# Substitutions in a nanobody designed against a DUF1828 domain-containing protein

Target, DUF1828 domain-containing protein: MKKDEIELLGQAIGNYVAKSTKTIWVDKKTMQIATMMIDAYGDTVYVWVEEDGDHCRVSDGGRILFKLDPNEEDHELNETAEEIAVGSGYEFDEDHFEIYVDVDQQNLAQAVMKLAQLQVAISYLG

Starting nanobody, numbered sequentially like the target: QVQLVESGGGLVQAEGSLRLSCLVSGDVTDIAAIGWYRQAPGKQREFVARILKFGYPEYADSVRGRFTISKDNSKKTLYLQMGSLQPEDTAVYYCRLYTKDAYWGQGTQVTVSS

In silico complex, binder last:
């Protein structure tokens, strides 16, 4: 593979990620993002973005923890997931089992992709 | 005070359909999720379906494709449309609301005959 072909491969990978990302509005200020990531259950990883003026909340909607422990019987599992989320710079809402972070527009795409990676990592705790 | 009242259970033949309702009463804010669980005789309560914070539905593998969960916020009512019912779906079905506290309904019996 020639040097020029290697550099074009990098661009092709980026274009594939863009094509594989689907976005829809679920209400006036909330966007649902189907990422290209697949979790340990074989399911598409979703991220939600709520707009509030100059800030956005990037959230997993509580989805990964509800999938991991649908009967709410494994408190150690939930504590481990919280530790991973907080250690990665995210917030954890114990009352809603939600992993989130508030960012400005400039950091939005990075926060979405990092939260998608985080959900994949957490899904393997199960 | 938050109360969940299920209705719509009953006796139905295999391959039949039922629609369960769960009326949510009281002042409820910051709902994390709302859903359905079931408990068959001699078994532990198991997850059936739920609607997450942003409206995303989740289903247990055993009911995916046969059951549809929905809600009508104006009526404060959660629904479970159950199709292609089989005897193994026989159980008491419970509504569950997640907020700061977890709330359960009293349950409604669903019996599927062969």
């Amino acid at each position: 593979m020639k040097k020029d072909e290697i550099e074009l491969l990098g661009q092709a990978i980026g274009n594939y990620v863009a094509k594989s990302t689907k976005t829809i509005w679920v209400d006036k200020k909330t966007m649902q993002i189907a990422t290209m990531m697949i979790d340990a259950y074989g399911d598409t990883v979703y991220v939600w973005v709520e707009e509030d003026g100059d800030h956005c909340r990037v959230s997993d909607g509580g989805r990964i923890l509800f999938k991991l422990d649908p009967n709410e019987e494994d408190h150690e599992l939930n504590e481990t997931a919280e530790e991973i989320a907080v250690g990665s710079g995210y917030e954890f809402d114990e009352d809603h089992f939600e992993i989130y972070v508030d960012v400005d527009q400039q950091n939005l795409a990075q926060a979405v992709m990092k939260l998608a990676q985080l959900q994949v990592a957490i899904s393997y705790l199960g | 005070q938050v109360q969940l009242v299920e209705s719509g259970g009953g006796l139905v033949q295999a391959e039949g359909s039922l629609r369960l309702s769960c009326l949510v009463s009281g002042d409820v804010t910051d709902i994390a999720a709302i859903g359905w669980y079931r408990q068959a005789p001699g078994k532990q309560r198991e997850f059936v379906a739920r609607i997450l914070k942003f409206g995303y539905p989740e289903y247990a593998d055993s009911v995916r494709g046969r059951f549809t969960i929905s809600k009508d916020n104006s009526k404060k009512t959660l629904y479970l449309q159950m199709g292609s019912l089989q005897p193994e779906d026989t159980a008491v079905y419970y509504c569950r609301l997640y907020t700061k506290d977890a709330y359960w309904g009293q349950g409604t019996q669903v019996t599927v005959s062969s």

All structures and binding outcomes here come from modeling, not measurement.

## Candidate 1

How does Tyr98Arg, in the binder's CDR3, affect binding?

Prediction: It is beneficial. Tyrosine hydrogen-bonds to target Glu72. Arginine forms a salt bridge there instead, keeps the contact with target Phe66 and adds a hydrogen bond to the target's Asp95 backbone. Positive charge likely suits this acidic patch. This becomes the best design so far, the base for further substitutions.

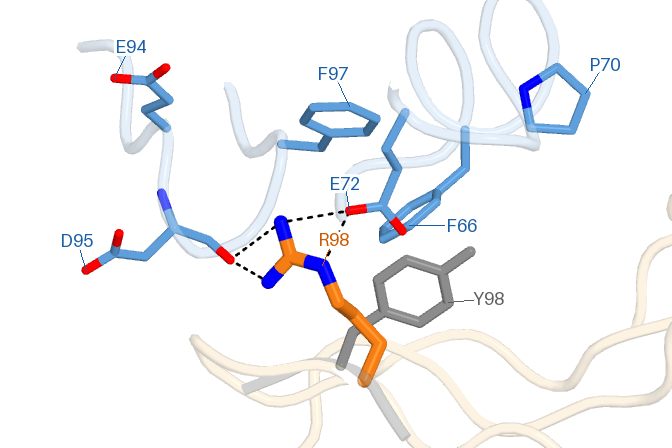
Tyr98Arg near target Phe66, Glu72 and Asp95, with the old side chain gray, the new one orange and target residues blue. Here and below, any dashes link polar atoms that lie close in one sampled model; the text follows the consensus of the predictions, so the two can differ.

## Candidate 2

What follows from Arg98Thr+Thr99His in CDR3?

Prediction: Binding is essentially unchanged. Thr98 trades the salt bridge to target Glu72 for a hydrogen bond and meets target His96 and Phe97, while His99 rests against target Asp95. These gains may offset lost CDR1 contacts. Neither substitution is kept.

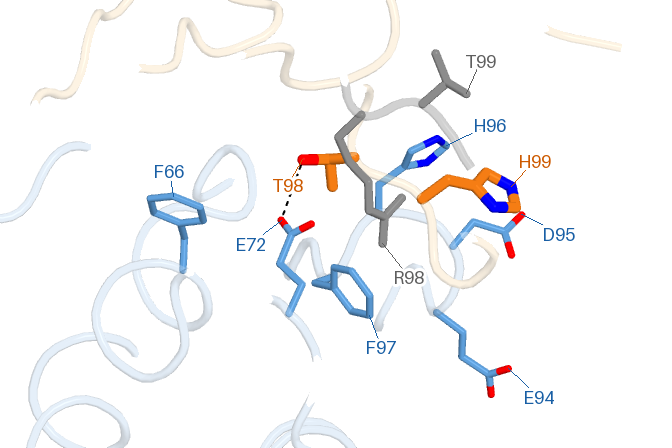
Arg98Thr+Thr99His near target Glu72, Asp95, His96 and Phe97.

## Candidate 3

Does Phe54Tyr+Pro57Ile in CDR2 matter?

Prediction: The pair is neutral and is set aside. Tyr54 keeps phenylalanine's place against target Thr30, Trp48, Glu50, Ser59 and Gly61, adding a hydrogen bond to Glu50 without evident benefit. Neither residue at binder position 57 steadily touches the target.

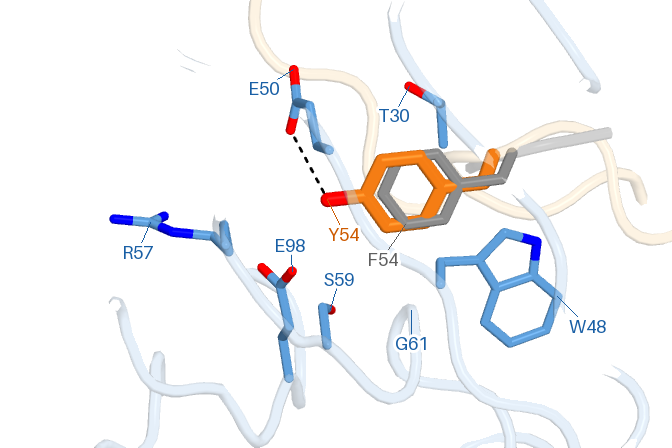
Phe54Tyr near target Thr30, Trp48 and Glu50.

## Candidate 4

What about Lys100Arg in CDR3?

Prediction: Binding stays about the same, so lysine remains. Both positively charged side chains lie against target Asp95, and arginine adds no new interaction.

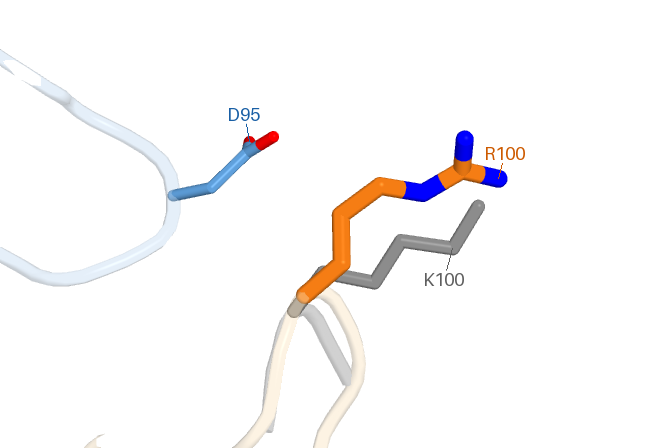
Lys100Arg beside target Asp95.

## Candidate 5

How does Thr99Phe+Lys100Tyr in CDR3 fare?

Prediction: It is deleterious and is dropped. Phe99 loses threonine's faint contact with target Asp95. Tyr100 still touches that aspartate, but may suit it less well without a positive charge.

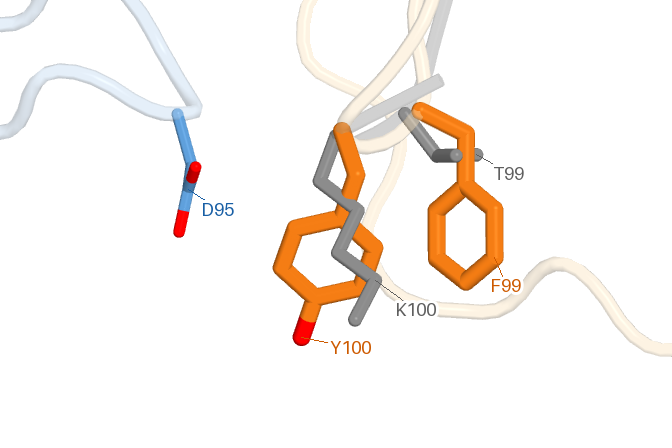
Thr99Phe+Lys100Tyr near target Asp95.

## Candidate 6

What does Phe54Gln do in CDR2?

Prediction: Binding is greatly reduced, so phenylalanine stays. Its ring spans the target surface from Thr30 to Gly61, whereas glutamine touches only Trp48. A flexible polar chain probably cannot cover this site as a flat ring does.

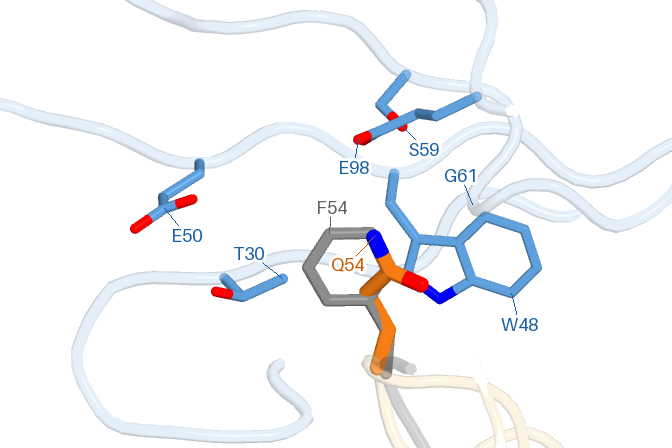
Phe54Gln near target Thr30, Trp48, Glu50 and Gly61.

## Candidate 7

What is the effect of Pro57Ile+Glu58Leu in CDR2?

Prediction: Binding is improved. Position 58 gives up a salt bridge to target Arg63 and settles against target Phe66 and Lys67, whose ring and long carbon chain plausibly suit leucine. Binder Arg50 gains a salt bridge to target Glu72, while Ile57 makes no steady contact. The pair joins the best design so far.

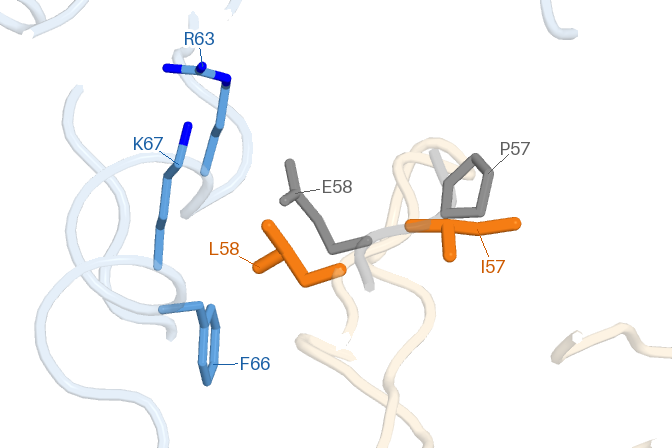
Pro57Ile+Glu58Leu near target Arg63, Phe66 and Lys67.

## Candidate 8

How does Lys53Arg+Leu58Glu change matters in CDR2?

Prediction: The pair is deleterious and is discarded. Arg53 keeps lysine's salt bridge to target Glu98 and adds another to target Glu50, but leaves Gly61. Glu58 loses target Phe66 and only grazes Arg63 and Lys67. Lost packing may outweigh the extra charge pairing.

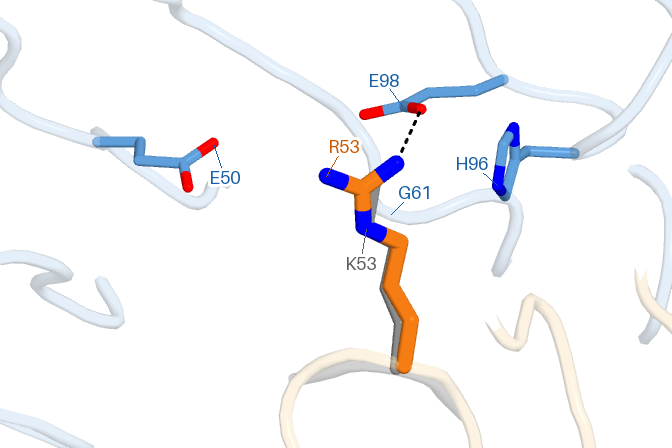
Lys53Arg near target Glu50, Gly61 and Glu98.

## Candidate 9

What happens with Lys53Asn+Tyr56Gln in CDR2?

Prediction: Binding is reduced, and neither is retained. Uncharged Asn53 loses the salt bridge to target Glu98. Tyr56 nestles against target Tyr46, Trp48 and Arg63, hydrogen-bonding to the last, whereas glutamine reaches only Trp48. Either loss could be responsible.

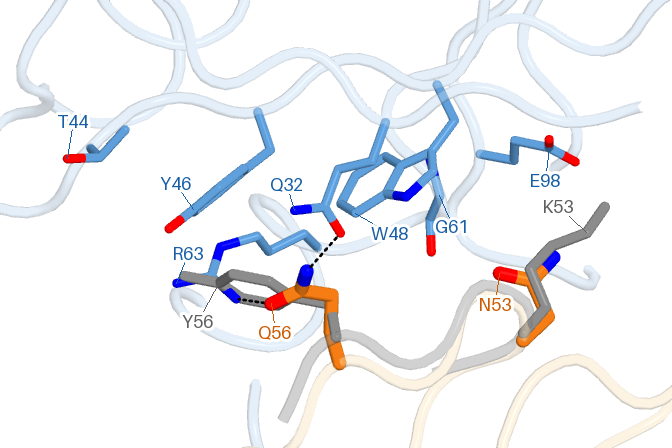
Lys53Asn+Tyr56Gln near target Tyr46, Trp48, Arg63 and Glu98.

## Candidate 10

What does Leu58Glu do by itself?

Prediction: It is deleterious, so leucine stays. Glutamate merely brushes target Arg63, Phe66 and Lys67, and binder Arg50 loses its salt bridge. Because Ile57 is still present, this points to leucine's nonpolar packing as the source of candidate 7's gain.

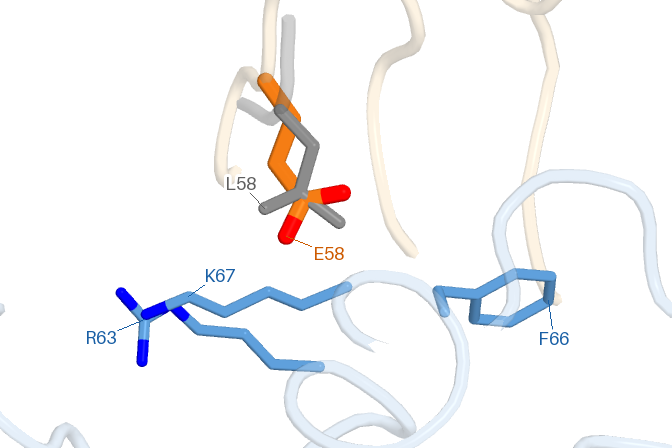
Leu58Glu near target Arg63, Phe66 and Lys67.

## Candidate 11

How does Ala33Thr+Phe54Val, spanning CDR1 and CDR2, perform?

Prediction: It is strongly deleterious and is rejected. Thr33 still touches target Phe66, but the smaller Val54 loses target Thr30 and Glu50. Binder Asp30 and Ala32 also lose contacts. The missing ring is a likely cause, though threonine may contribute.

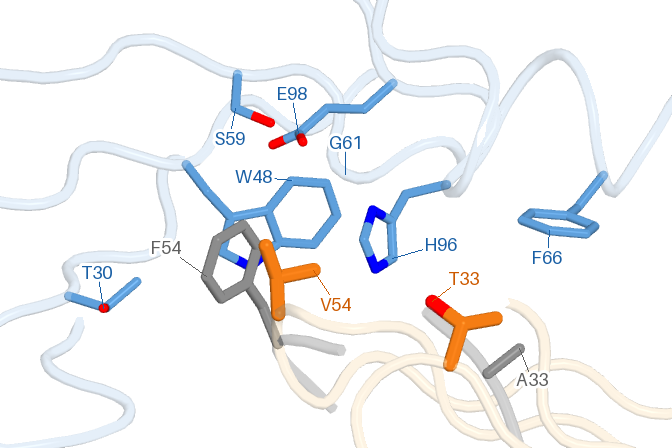
Ala33Thr+Phe54Val near target Thr30, Trp48, Gly61 and Phe66.

## Candidate 12

What results from Asp30Ile+Arg96Lys, in CDR1 and CDR3?

Prediction: Binding is reduced, and the pair is dropped. Ile30 hardly reaches target His96, losing the backbone hydrogen bond seen with aspartate. Lys96 preserves the salt bridge to target Glu72, so suspicion falls more on position 30.

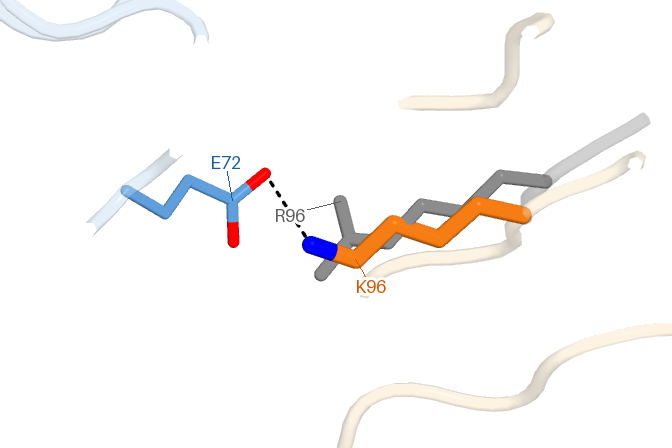
Arg96Lys beside target Glu72.

## Candidate 13

And Ala32Ser+Lys100Leu, also in CDR1 and CDR3?

Prediction: The combination is deleterious and is not kept. Ser32 retains target Phe66 and His96, and Leu100 touches target Asp95 and His96, where lysine only skimmed Asp95. The contacts do not explain the decline, though removing positive charge near Asp95 might.

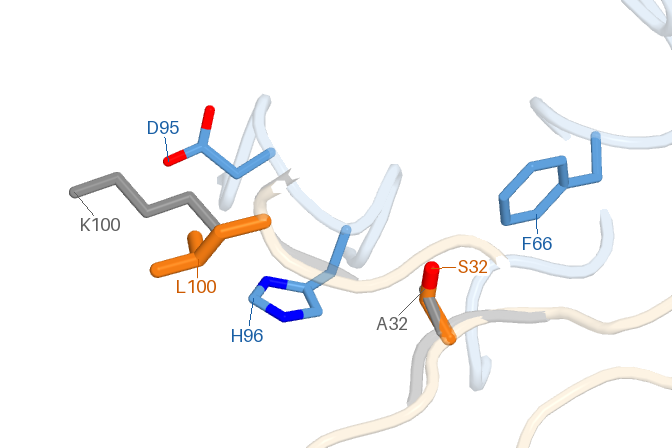
Ala32Ser+Lys100Leu near target Phe66, Asp95 and His96.

## Candidate 14

What comes of Ala32Pro+Phe54Ile, in CDR1 and CDR2?

Prediction: Binding falls sharply, and both are discarded. The complex cannot be modeled reliably, so new contacts are unknown. Proline might distort the loop facing target Phe66 and His96, and isoleucine offers no ring to target Trp48.

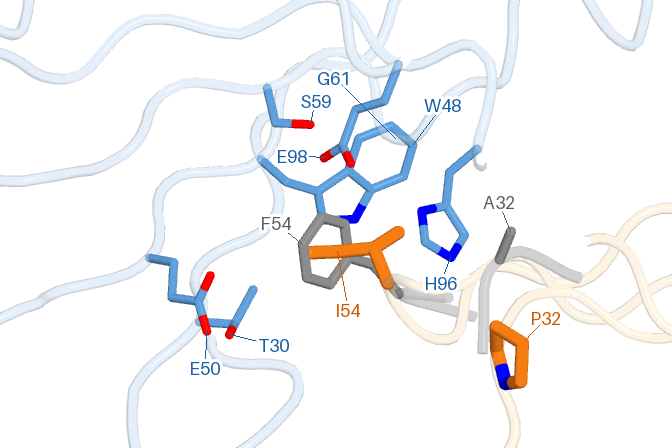
Ala32Pro+Phe54Ile near target Thr30, Trp48 and His96.

## Candidate 15

How does Phe54His+Arg96Lys, in CDR2 and CDR3, compare?

Prediction: It is neutral and is not adopted. His54 keeps target Thr30 and Trp48 while losing Glu50 and Gly61, and Lys96 still pairs with target Glu72. Histidine's tolerance here suggests that a flat ring matters more than hydrophobicity alone.

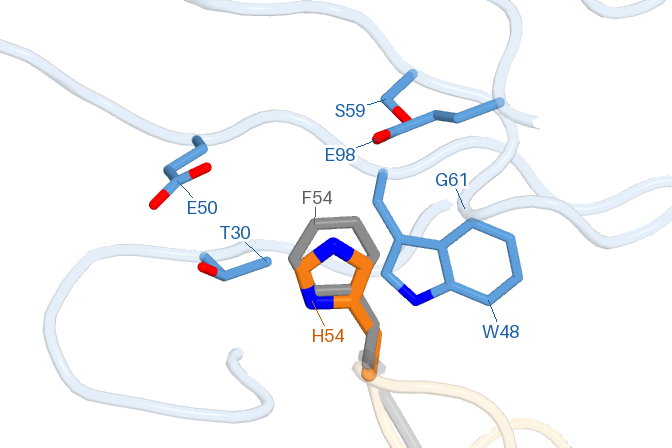
Phe54His near target Thr30, Trp48, Glu50 and Gly61.

## Candidate 16

What does Lys53Val+Arg98Pro do across CDR2 and CDR3?

Prediction: Binding is much reduced, so neither stays. Val53 touches target His96 but loses the salt bridge to target Glu98. Pro98 loses both the bridge to target Glu72 and the hydrogen bonds to the Glu94 and Asp95 backbone. Removing these charges from an acidic surface probably costs binding, and proline may also reshape the loop.

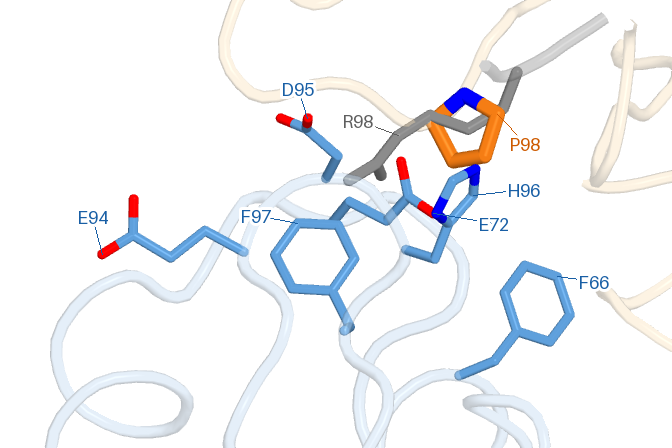
Arg98Pro near target Glu72, Glu94 and Asp95.

## Candidate 17

What is the outcome of Arg50Leu+Tyr56Lys in CDR2?

Prediction: It is highly deleterious and is rejected, with no dependable bound arrangement emerging. Arg50 had engaged target Phe66, Pro70 and Glu72, and Tyr56 target Tyr46, Trp48 and Arg63. Lysine might be repelled by Arg63, but the two effects cannot be separated.

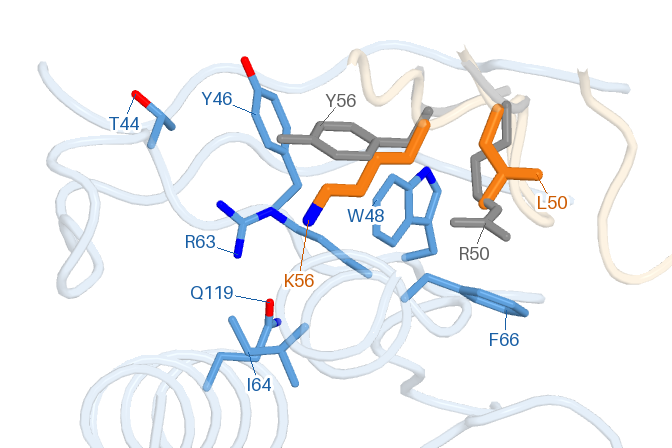
Arg50Leu+Tyr56Lys, laid onto the earlier design's pose, near target Tyr46, Trp48, Arg63 and Phe66.

## Candidate 18

How does Arg50Asn+Ala102Ser, in CDR2 and CDR3, turn out?

Prediction: Binding is improved, and both are kept. Asn50 only grazes target Phe66, giving up arginine's hydrogen bond to the target's Pro70 backbone and its salt bridge to Glu72. Position 102 has no steady contact before or after. The contacts do not explain the gain, and neither substitution can be credited alone.

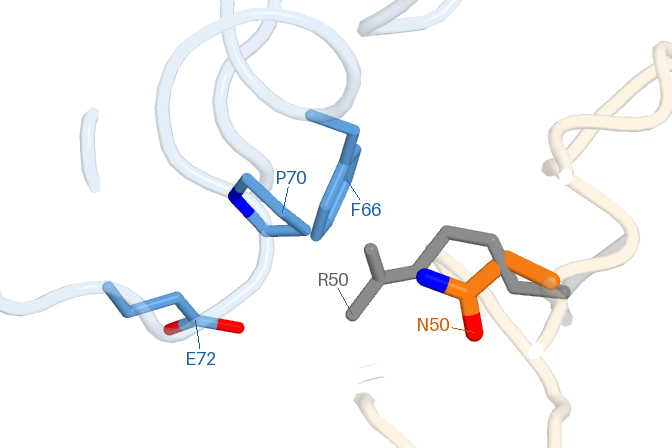
Arg50Asn near target Phe66, Pro70 and Glu72.

## What this target wants from a binder

Candidate 18 is the best overall, carrying Arg50Asn+Pro57Ile+Glu58Leu+Tyr98Arg+Ala102Ser. Its interface is modeled with confidence, and its predicted binding is far better than the starting design's.

Final sequence: QVQLVESGGGLVQAEGSLRLSCLVSGDVTDIAAIGWYRQAPGKQREFVANILKFGYILYADSVRGRFTISKDNSKKTLYLQMGSLQPEDTAVYYCRLRTKDSYWGQGTQVTVSS

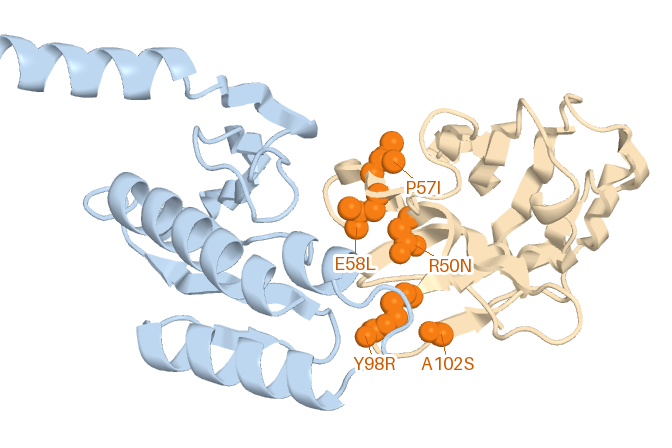
The final complex, with the target pale blue, the binder pale orange and side chains that differ from the start as orange spheres.

The predictions favor an aromatic ring at binder position 54, against target Thr30 and Trp48, and leucine over glutamate at 58, against target Phe66 and Lys67. They favor arginine over tyrosine at 98, facing target Glu72, although threonine is tolerated alongside His99. Either arginine or lysine appears to serve at binder positions 96 and 100, near target Glu72 and Asp95 respectively.

Paired substitutions give weaker support for keeping binder Lys53 by target Glu98, Tyr56 by target Tyr46, Trp48 and Arg63, and Asp30 and the small Ala32 and Ala33 by target His96 and Phe66. Framework residues Tyr37 and Phe47, never varied, hold the target's Pro70–Asn71 loop.

The predictions argue against nonaromatic residues at 54 and, less directly, against proline at 32 or 98 and uncharged residues at 53 or 100. Salt bridges alone are a poor guide, since predicted binding improves in candidates that give them up at positions 50 and 58.